# A nanobody against a DUF3253 domain, swap by swap

The surface covered by this nanobody combined an acidic loop, the end of a helix, exposed strands with hydrophobic side chains, and a stretch near the C-terminus. It belonged to a DUF3253 domain-containing protein from Cyclobacteriaceae. All structures and outcomes here were computed predictions, and none was measured at the bench.

Target: MENHSILETAILEMGRIKGENSFLPSEVAQWIYPQDWRYFMPELLDAMMALYKKGKIMITLNGDPIDPKGKIEGLIRITLIEQTK

Starting nanobody: DVQLVESGGGLVHPGGSLRLSCAASGRTSSINFMGWFRQAPGKDREFVAAILLSLGWTYYADSVQGRFTISRDNDKNSVYLQMNSLKPEDTAVYYCAAKRRYSLLRSESSWDYWGRGTQVTVSS

Numbering runs sequentially along each chain, without an antibody scheme. Every swap was in the binder, and target residues are labelled as such.

At the start, CDR3 stretched from target Glu20, which formed a salt bridge with binder Lys99, to target Glu82, which formed one with binder Arg106. In between, it made backbone hydrogen bonds to target residues 79 to 81. CDR2 lay against target Tyr52, Gly55 and Met58, and both CDR1 and CDR2 touched target Ile81. Each mutant was built on the best design so far and compared with it.

## p.Tyr102Phe/p.Ser103Phe

The modelled interface improved, and both CDR3 swaps were kept. Tyr102 had touched target Met58, Thr60 and Pro65, with a backbone hydrogen bond to target Thr79; Phe102 retained only Met58. Phe103 gave up serine's hydrogen bond to target Glu20 but lay across target Gly19, Glu20 and Leu80. That broader nonpolar cover may have paid for the lost bonds, although neither swap was isolated. Nearby, binder Leu104 moved its backbone bond from target Leu80 to Ile81, and binder Leu55 reached target Pro68.

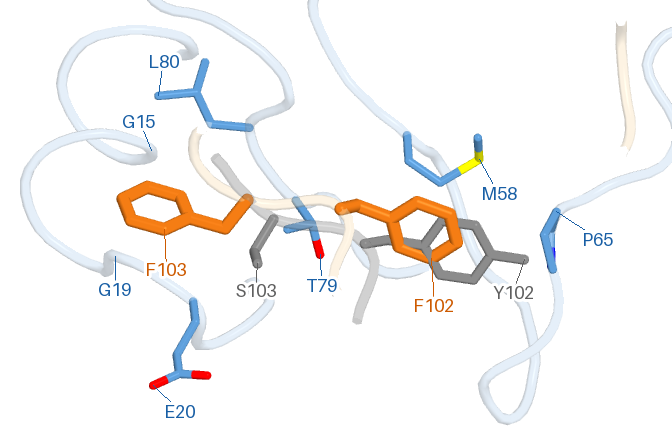
The p.Tyr102Phe/p.Ser103Phe site, with old side chains in gray, new ones in orange and target residues, including Glu20, Met58 and Leu80, in blue. Only one of the repeated predictions is pictured each time, with dashes for its possible hydrogen bonds; some don't hold up in repeat predictions, and the text doesn't count them.

## p.Tyr59Phe/p.Phe103His

This pair brought a large predicted loss, and the mutant could not be placed reliably on the target. Phenylalanine lacks the hydroxyl with which CDR2's Tyr59 presumably bonded to the backbone of target Gly55, while histidine offered target Leu80 a smaller, more polar ring. Either could have been responsible.

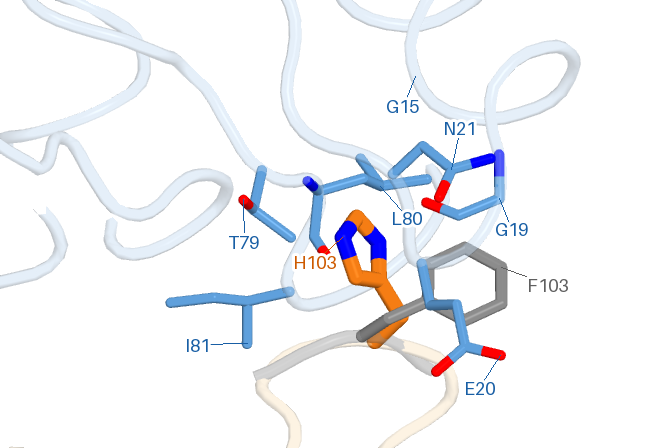
p.Phe103His near target Gly19, Glu20 and Leu80, overlaid on the earlier pose.

## p.Phe102Leu

On its own, this swap was predicted to impair binding severely, leaving no trustworthy pose. Phe102 had rested on target Met58. Leucine is also hydrophobic, so the result suggested a need for the ring's flat shape or reach.

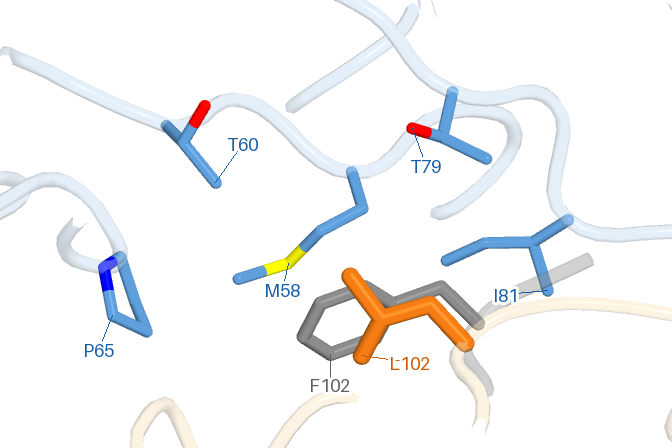
p.Phe102Leu beside target Met58, Thr60 and Pro65.

## p.Trp57Leu/p.Phe103Asn

The modelled interface deteriorated sharply, and the binder's position became uncertain. Two rings went at once: Trp57 in CDR2 had covered target Tyr52, Gly55 and Ile81, and Phe103 had covered the patch around target Leu80. Smaller replacements probably left gaps, but their effects could not be separated.

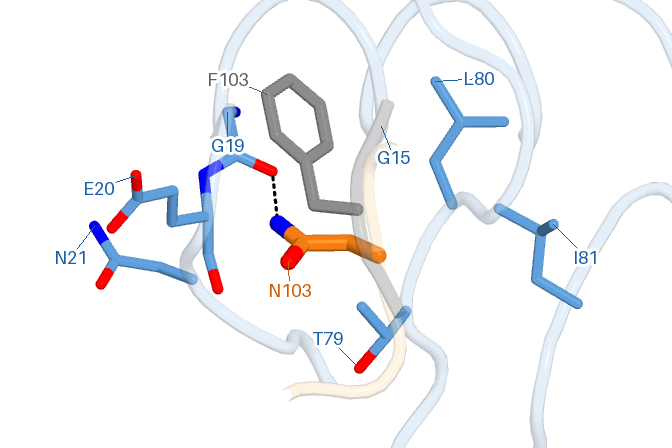
p.Phe103Asn among target Gly19, Glu20 and Leu80.

## p.Leu105Asp

Aspartate here was predicted to be very harmful, with no credible docking. Leu105 in CDR3 had met target Ile81 through both backbone hydrogen bonding and side-chain packing. A carboxylate is a poor partner for isoleucine, and the neighbouring target Glu82 may also have repelled it.

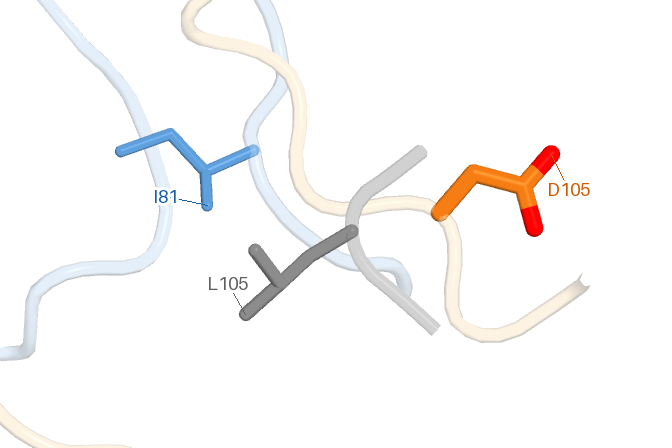
p.Leu105Asp next to target Ile81, overlaid on the earlier pose.

## p.Ser107Leu

This mutant was inferior by the score. Neither serine nor leucine at this CDR3 position touched the target consistently, so the contacts offered no explanation.

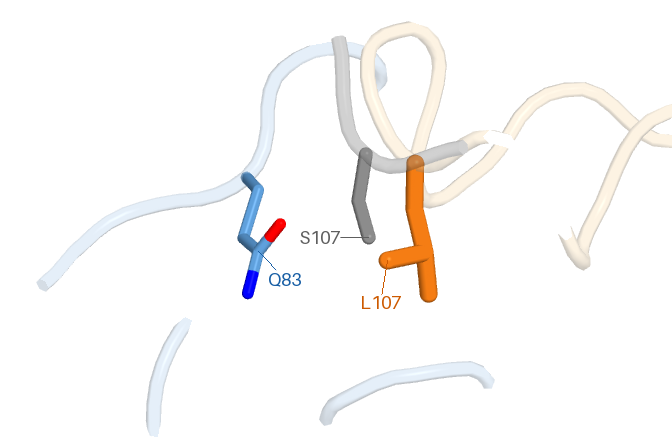
p.Ser107Leu with target Gln83.

## p.Leu55Tyr

A large predicted loss followed, along with an unresolved binding pose. Leu55 in CDR2 had leaned on target Pro68. Tyrosine's longer, rigid side chain may not have fitted against that loop.

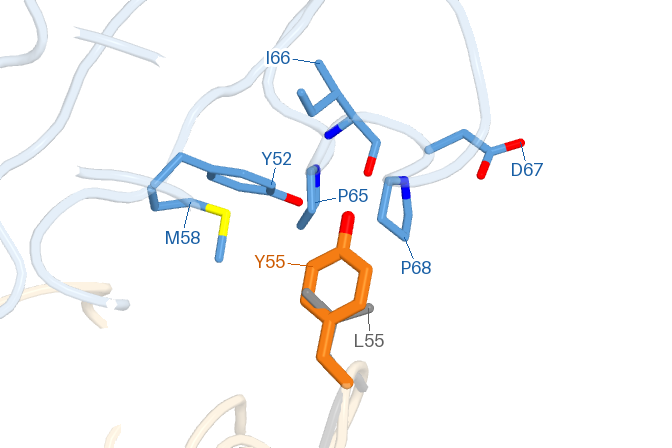
p.Leu55Tyr by target Pro65, Ile66, Asp67 and Pro68, overlaid on the earlier pose.

## p.Phe102Ile/p.Phe103Trp

Together these swaps were predicted to impair binding badly, and no dependable complex emerged. Isoleucine removed the ring from target Met58, as leucine had, while tryptophan enlarged the one over target Gly19, Glu20 and Leu80. The first change might have sufficed, so tryptophan's own effect remained unknown.

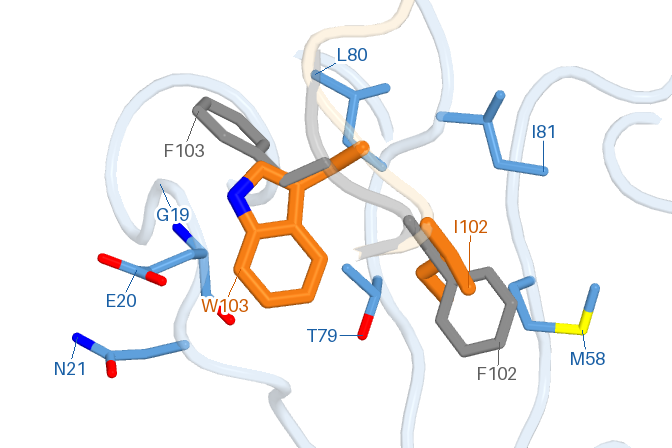
p.Phe102Ile/p.Phe103Trp near target Glu20, Met58 and Leu80, overlaid on the earlier pose.

## p.Leu55Tyr/p.Tyr59Phe

This CDR2 pair was far inferior by the score and gave no convincing pose. Tyr55 had already had that effect alone, so little could be learned about removing the hydroxyl that Tyr59 directed toward target Gly55.

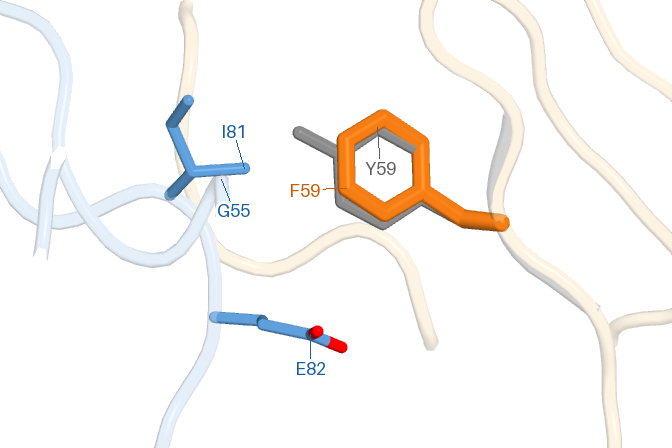
p.Tyr59Phe with target Gly55, Ile81 and Glu82, overlaid on the earlier pose.

## p.Trp57Arg

The modelled interface deteriorated, and tryptophan stayed. Arginine hydrogen-bonded to the backbone of target Lys53 and Lys54 and lay against Lys54 and Gly55, while binder Phe102 picked up target Thr60. Free carbonyls at a helix end suit a positive side chain, but here they apparently did not make up for tryptophan's packing on target Tyr52 and Ile81.

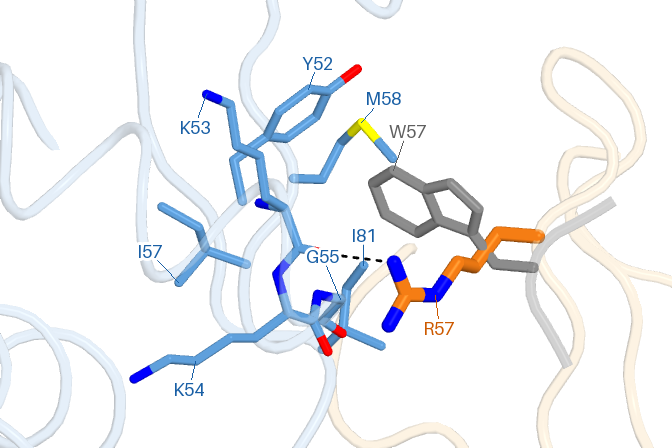
p.Trp57Arg beside target Tyr52, Lys53, Lys54 and Gly55.

## p.Tyr59Gly/p.Arg101Asn

These swaps were predicted to be strongly harmful, and the docking became unreliable. Glycine removed the side chain that had bonded to target Gly55 and touched target Ile81 and Glu82. Asparagine removed the charge behind a salt bridge from CDR3 to target Glu20. Both were plausible causes.

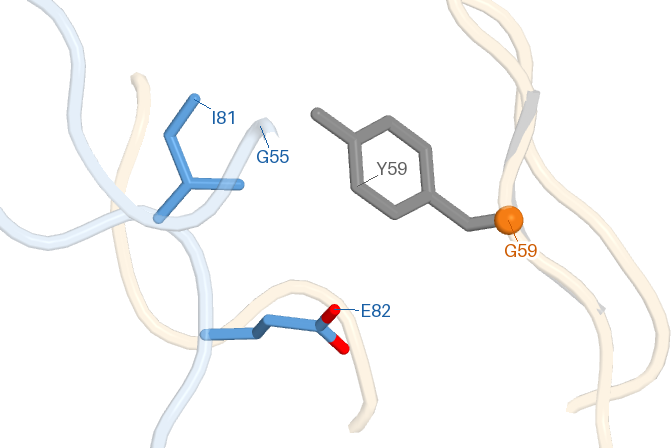
p.Tyr59Gly near target Gly55, Ile81 and Glu82, overlaid on the earlier pose.

## p.Arg101Lys

This swap produced a predicted gain and joined the best design so far. Lysine preserved arginine's salt bridge to target Glu20 and also packed against that residue. Its slimmer, flexible chain may have settled closer while supplying the same charge.

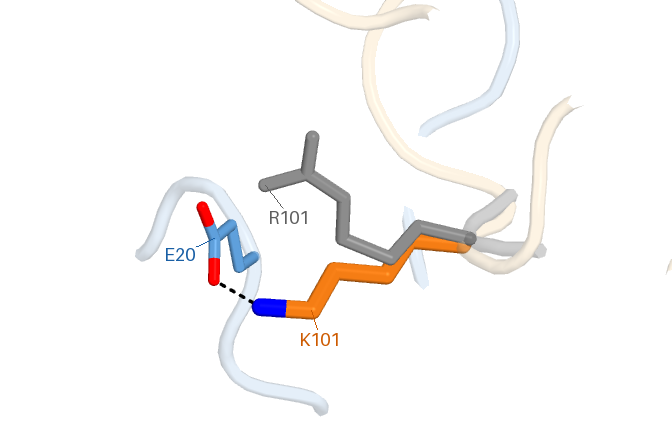
p.Arg101Lys facing target Glu20.

## p.Phe102Tyr/p.Phe103Met

The modelled interface deteriorated greatly, leaving the pose in doubt. Phe102 had been touching target Met58 and Thr79, and Phe103 target Gly19, Glu20 and Leu80. Tyr102 had docked in the starting design, which cast some suspicion on flexible methionine as a substitute for a flat ring. However, the surrounding sequence had changed since then.

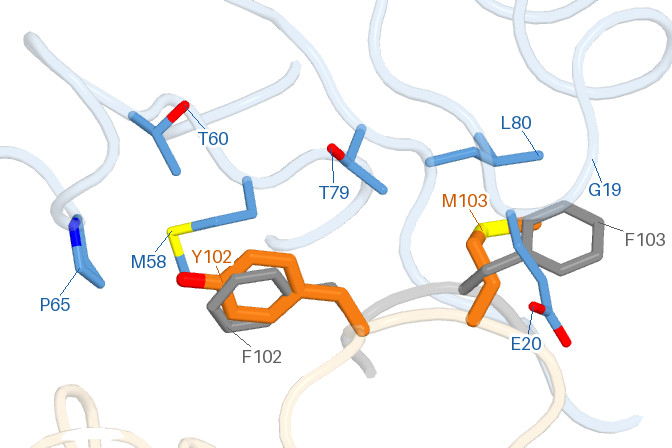
p.Phe102Tyr/p.Phe103Met with target Glu20, Met58, Thr79 and Leu80.

## p.Tyr59Ile/p.Phe103Ile

The two isoleucines were predicted to weaken binding greatly, and no clear pose was found. Ile59 could not reproduce tyrosine's side-chain bond to target Gly55, and branched Ile103 may have lain poorly over target Gly19 and Glu20. Keeping both positions hydrophobic was evidently not enough.

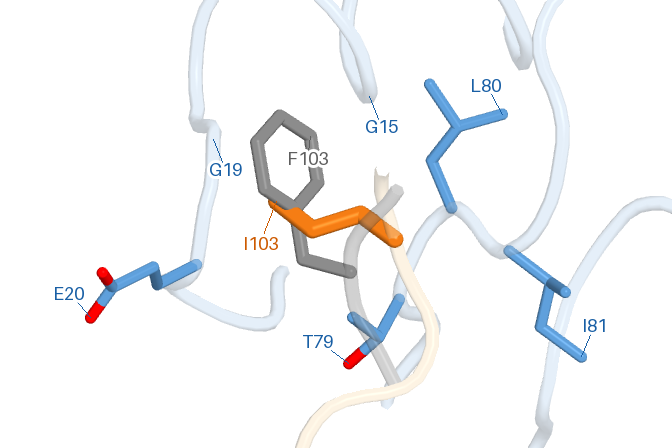
p.Phe103Ile near target Gly19, Glu20 and Leu80, overlaid on the earlier pose.

## p.Leu104Ile/p.Arg106Gln

Here the predicted loss was large, with no reliable placement. Leu104 had bonded to the backbone of target Ile81 and touched target Gln83; branching closer to the main chain might have disturbed that pairing. Neutral glutamine, meanwhile, could not replace Arg106's salt bridge to target Glu82.

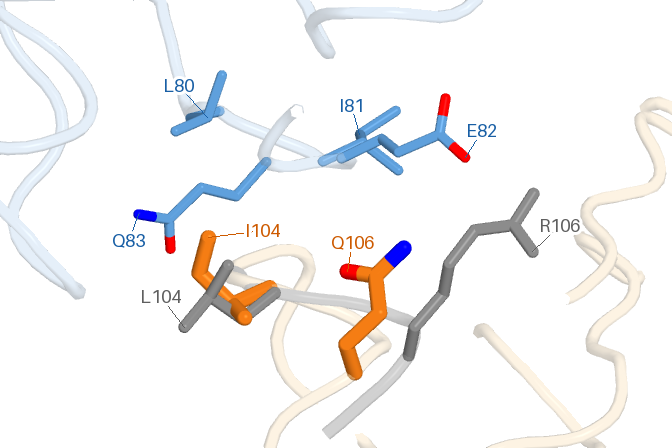
p.Leu104Ile/p.Arg106Gln along target Leu80, Ile81, Glu82 and Gln83.

## p.Ser29Phe/p.Trp57Arg

This combination was superior by the score, and both swaps were carried forward. Arg57 exchanged tryptophan's packing for hydrogen bonds to the backbone of target Tyr52 and Lys53. Binder Leu52 gained target Pro65, and binder Leu55 shifted from target Pro68 to Pro65 and Ile66. Binder Phe33 lost target Ile81, and binder Tyr59 lost its bond to target Gly55.

Position 29 in CDR1 made no lasting target contact before or after. Because Arg57 alone had been unfavorable, Phe29 may have helped indirectly by repositioning the loops, although Lys101 was also new since that comparison.

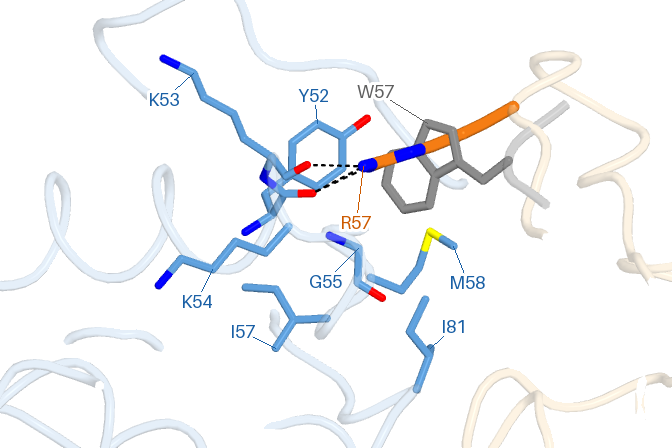
p.Trp57Arg with target Tyr52, Lys53 and Lys54.

## p.Leu104Val/p.Leu105Phe

The modelled interface deteriorated steeply, and the binder had no well-defined position. The leucines had paired with the backbone of target Leu80 and Ile81, their side chains touching target Gln83 and Ile81, respectively. Shrinking one and enlarging the other may have upset that alignment.

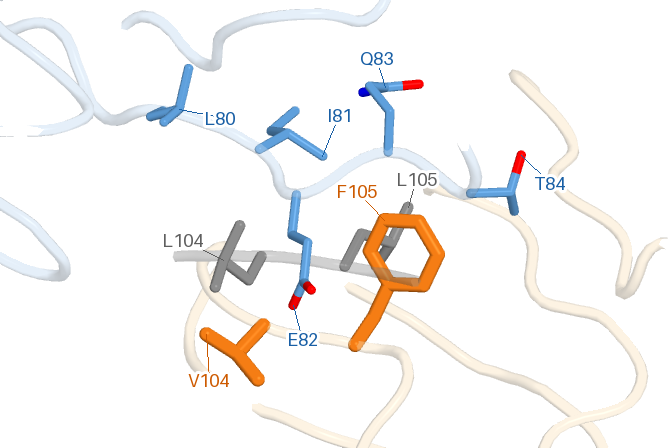
p.Leu104Val/p.Leu105Phe alongside target Leu80, Ile81 and Gln83.

## p.Arg57Ser/p.Arg106Pro

This pair was predicted to be highly harmful, yielding no believable complex. Serine was probably too short to reach the backbone of target Tyr52 and Lys53. Proline removed the charge facing target Glu82 and may have bent CDR3 beside its backbone bonds.

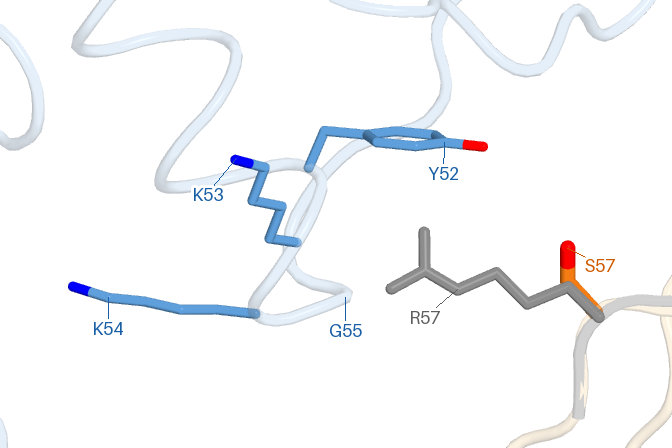
p.Arg57Ser by target Tyr52 and Lys53, overlaid on the earlier pose.

## p.Leu105Phe

Taken alone, this swap gave a large predicted loss and no secure pose, so it could have accounted for the earlier result with Val104. The ring may have been too bulky to sit against target Ile81 while the backbones stayed paired. With aspartate also disfavored, both shape and polarity seemed to matter.

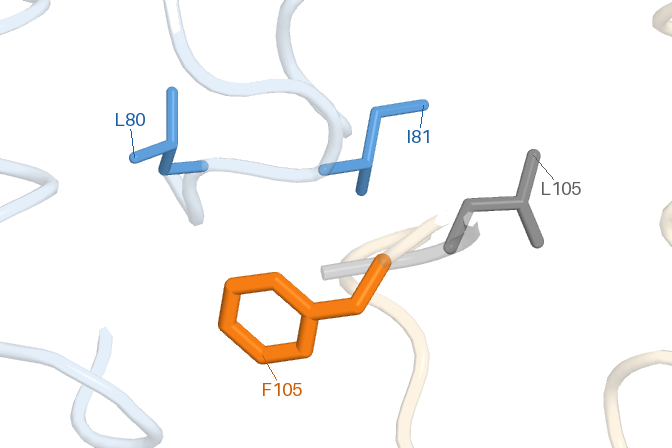
p.Leu105Phe against target Leu80 and Ile81, overlaid on the earlier pose.

## What the predictions favored

The best design overall carried p.Ser29Phe/p.Trp57Arg/p.Arg101Lys/p.Tyr102Phe/p.Ser103Phe. It was far superior to the start by the score, though its predicted interface was only moderately confident.

Final nanobody: DVQLVESGGGLVHPGGSLRLSCAASGRTFSINFMGWFRQAPGKDREFVAAILLSLGRTYYADSVQGRFTISRDNDKNSVYLQMNSLKPEDTAVYYCAAKRKFFLLRSESSWDYWGRGTQVTVSS

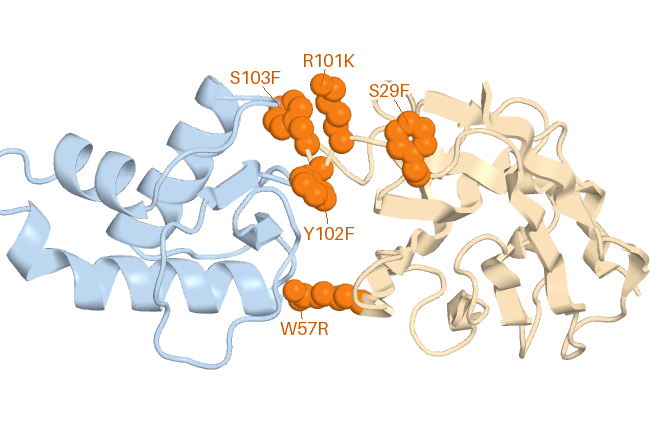
The final complex, with the target pale blue, the binder pale orange and side chains that differ from the start as orange spheres.

The predictions favored a CDR3 whose Leu104 and Leu105 paired with the backbone of target Leu80 and Ile81. Positive charges flanked this segment, with Lys101 at target Glu20 and Arg106 at target Glu82. Two rings supplied the packing: Phe102 over target Met58, Thr60, Pro65 and Thr79, and Phe103 over target Gly19, Glu20 and Leu80.

In CDR2, the preferred arrangement placed Leu52 and Leu55 around target Pro65 and Tyr59 on target Ile81. Arg57 bonded to the target's helix end, but was favored only in the design that also held Phe29 and Lys101.

The clearest things to avoid, each predicted to be harmful alone, were leucine at binder position 102 or 107, tyrosine at 55, and aspartate or phenylalanine at 105. Replacing Tyr59, Phe103 or Leu104, or removing either flanking charge, also looked risky, though that evidence came only from paired swaps.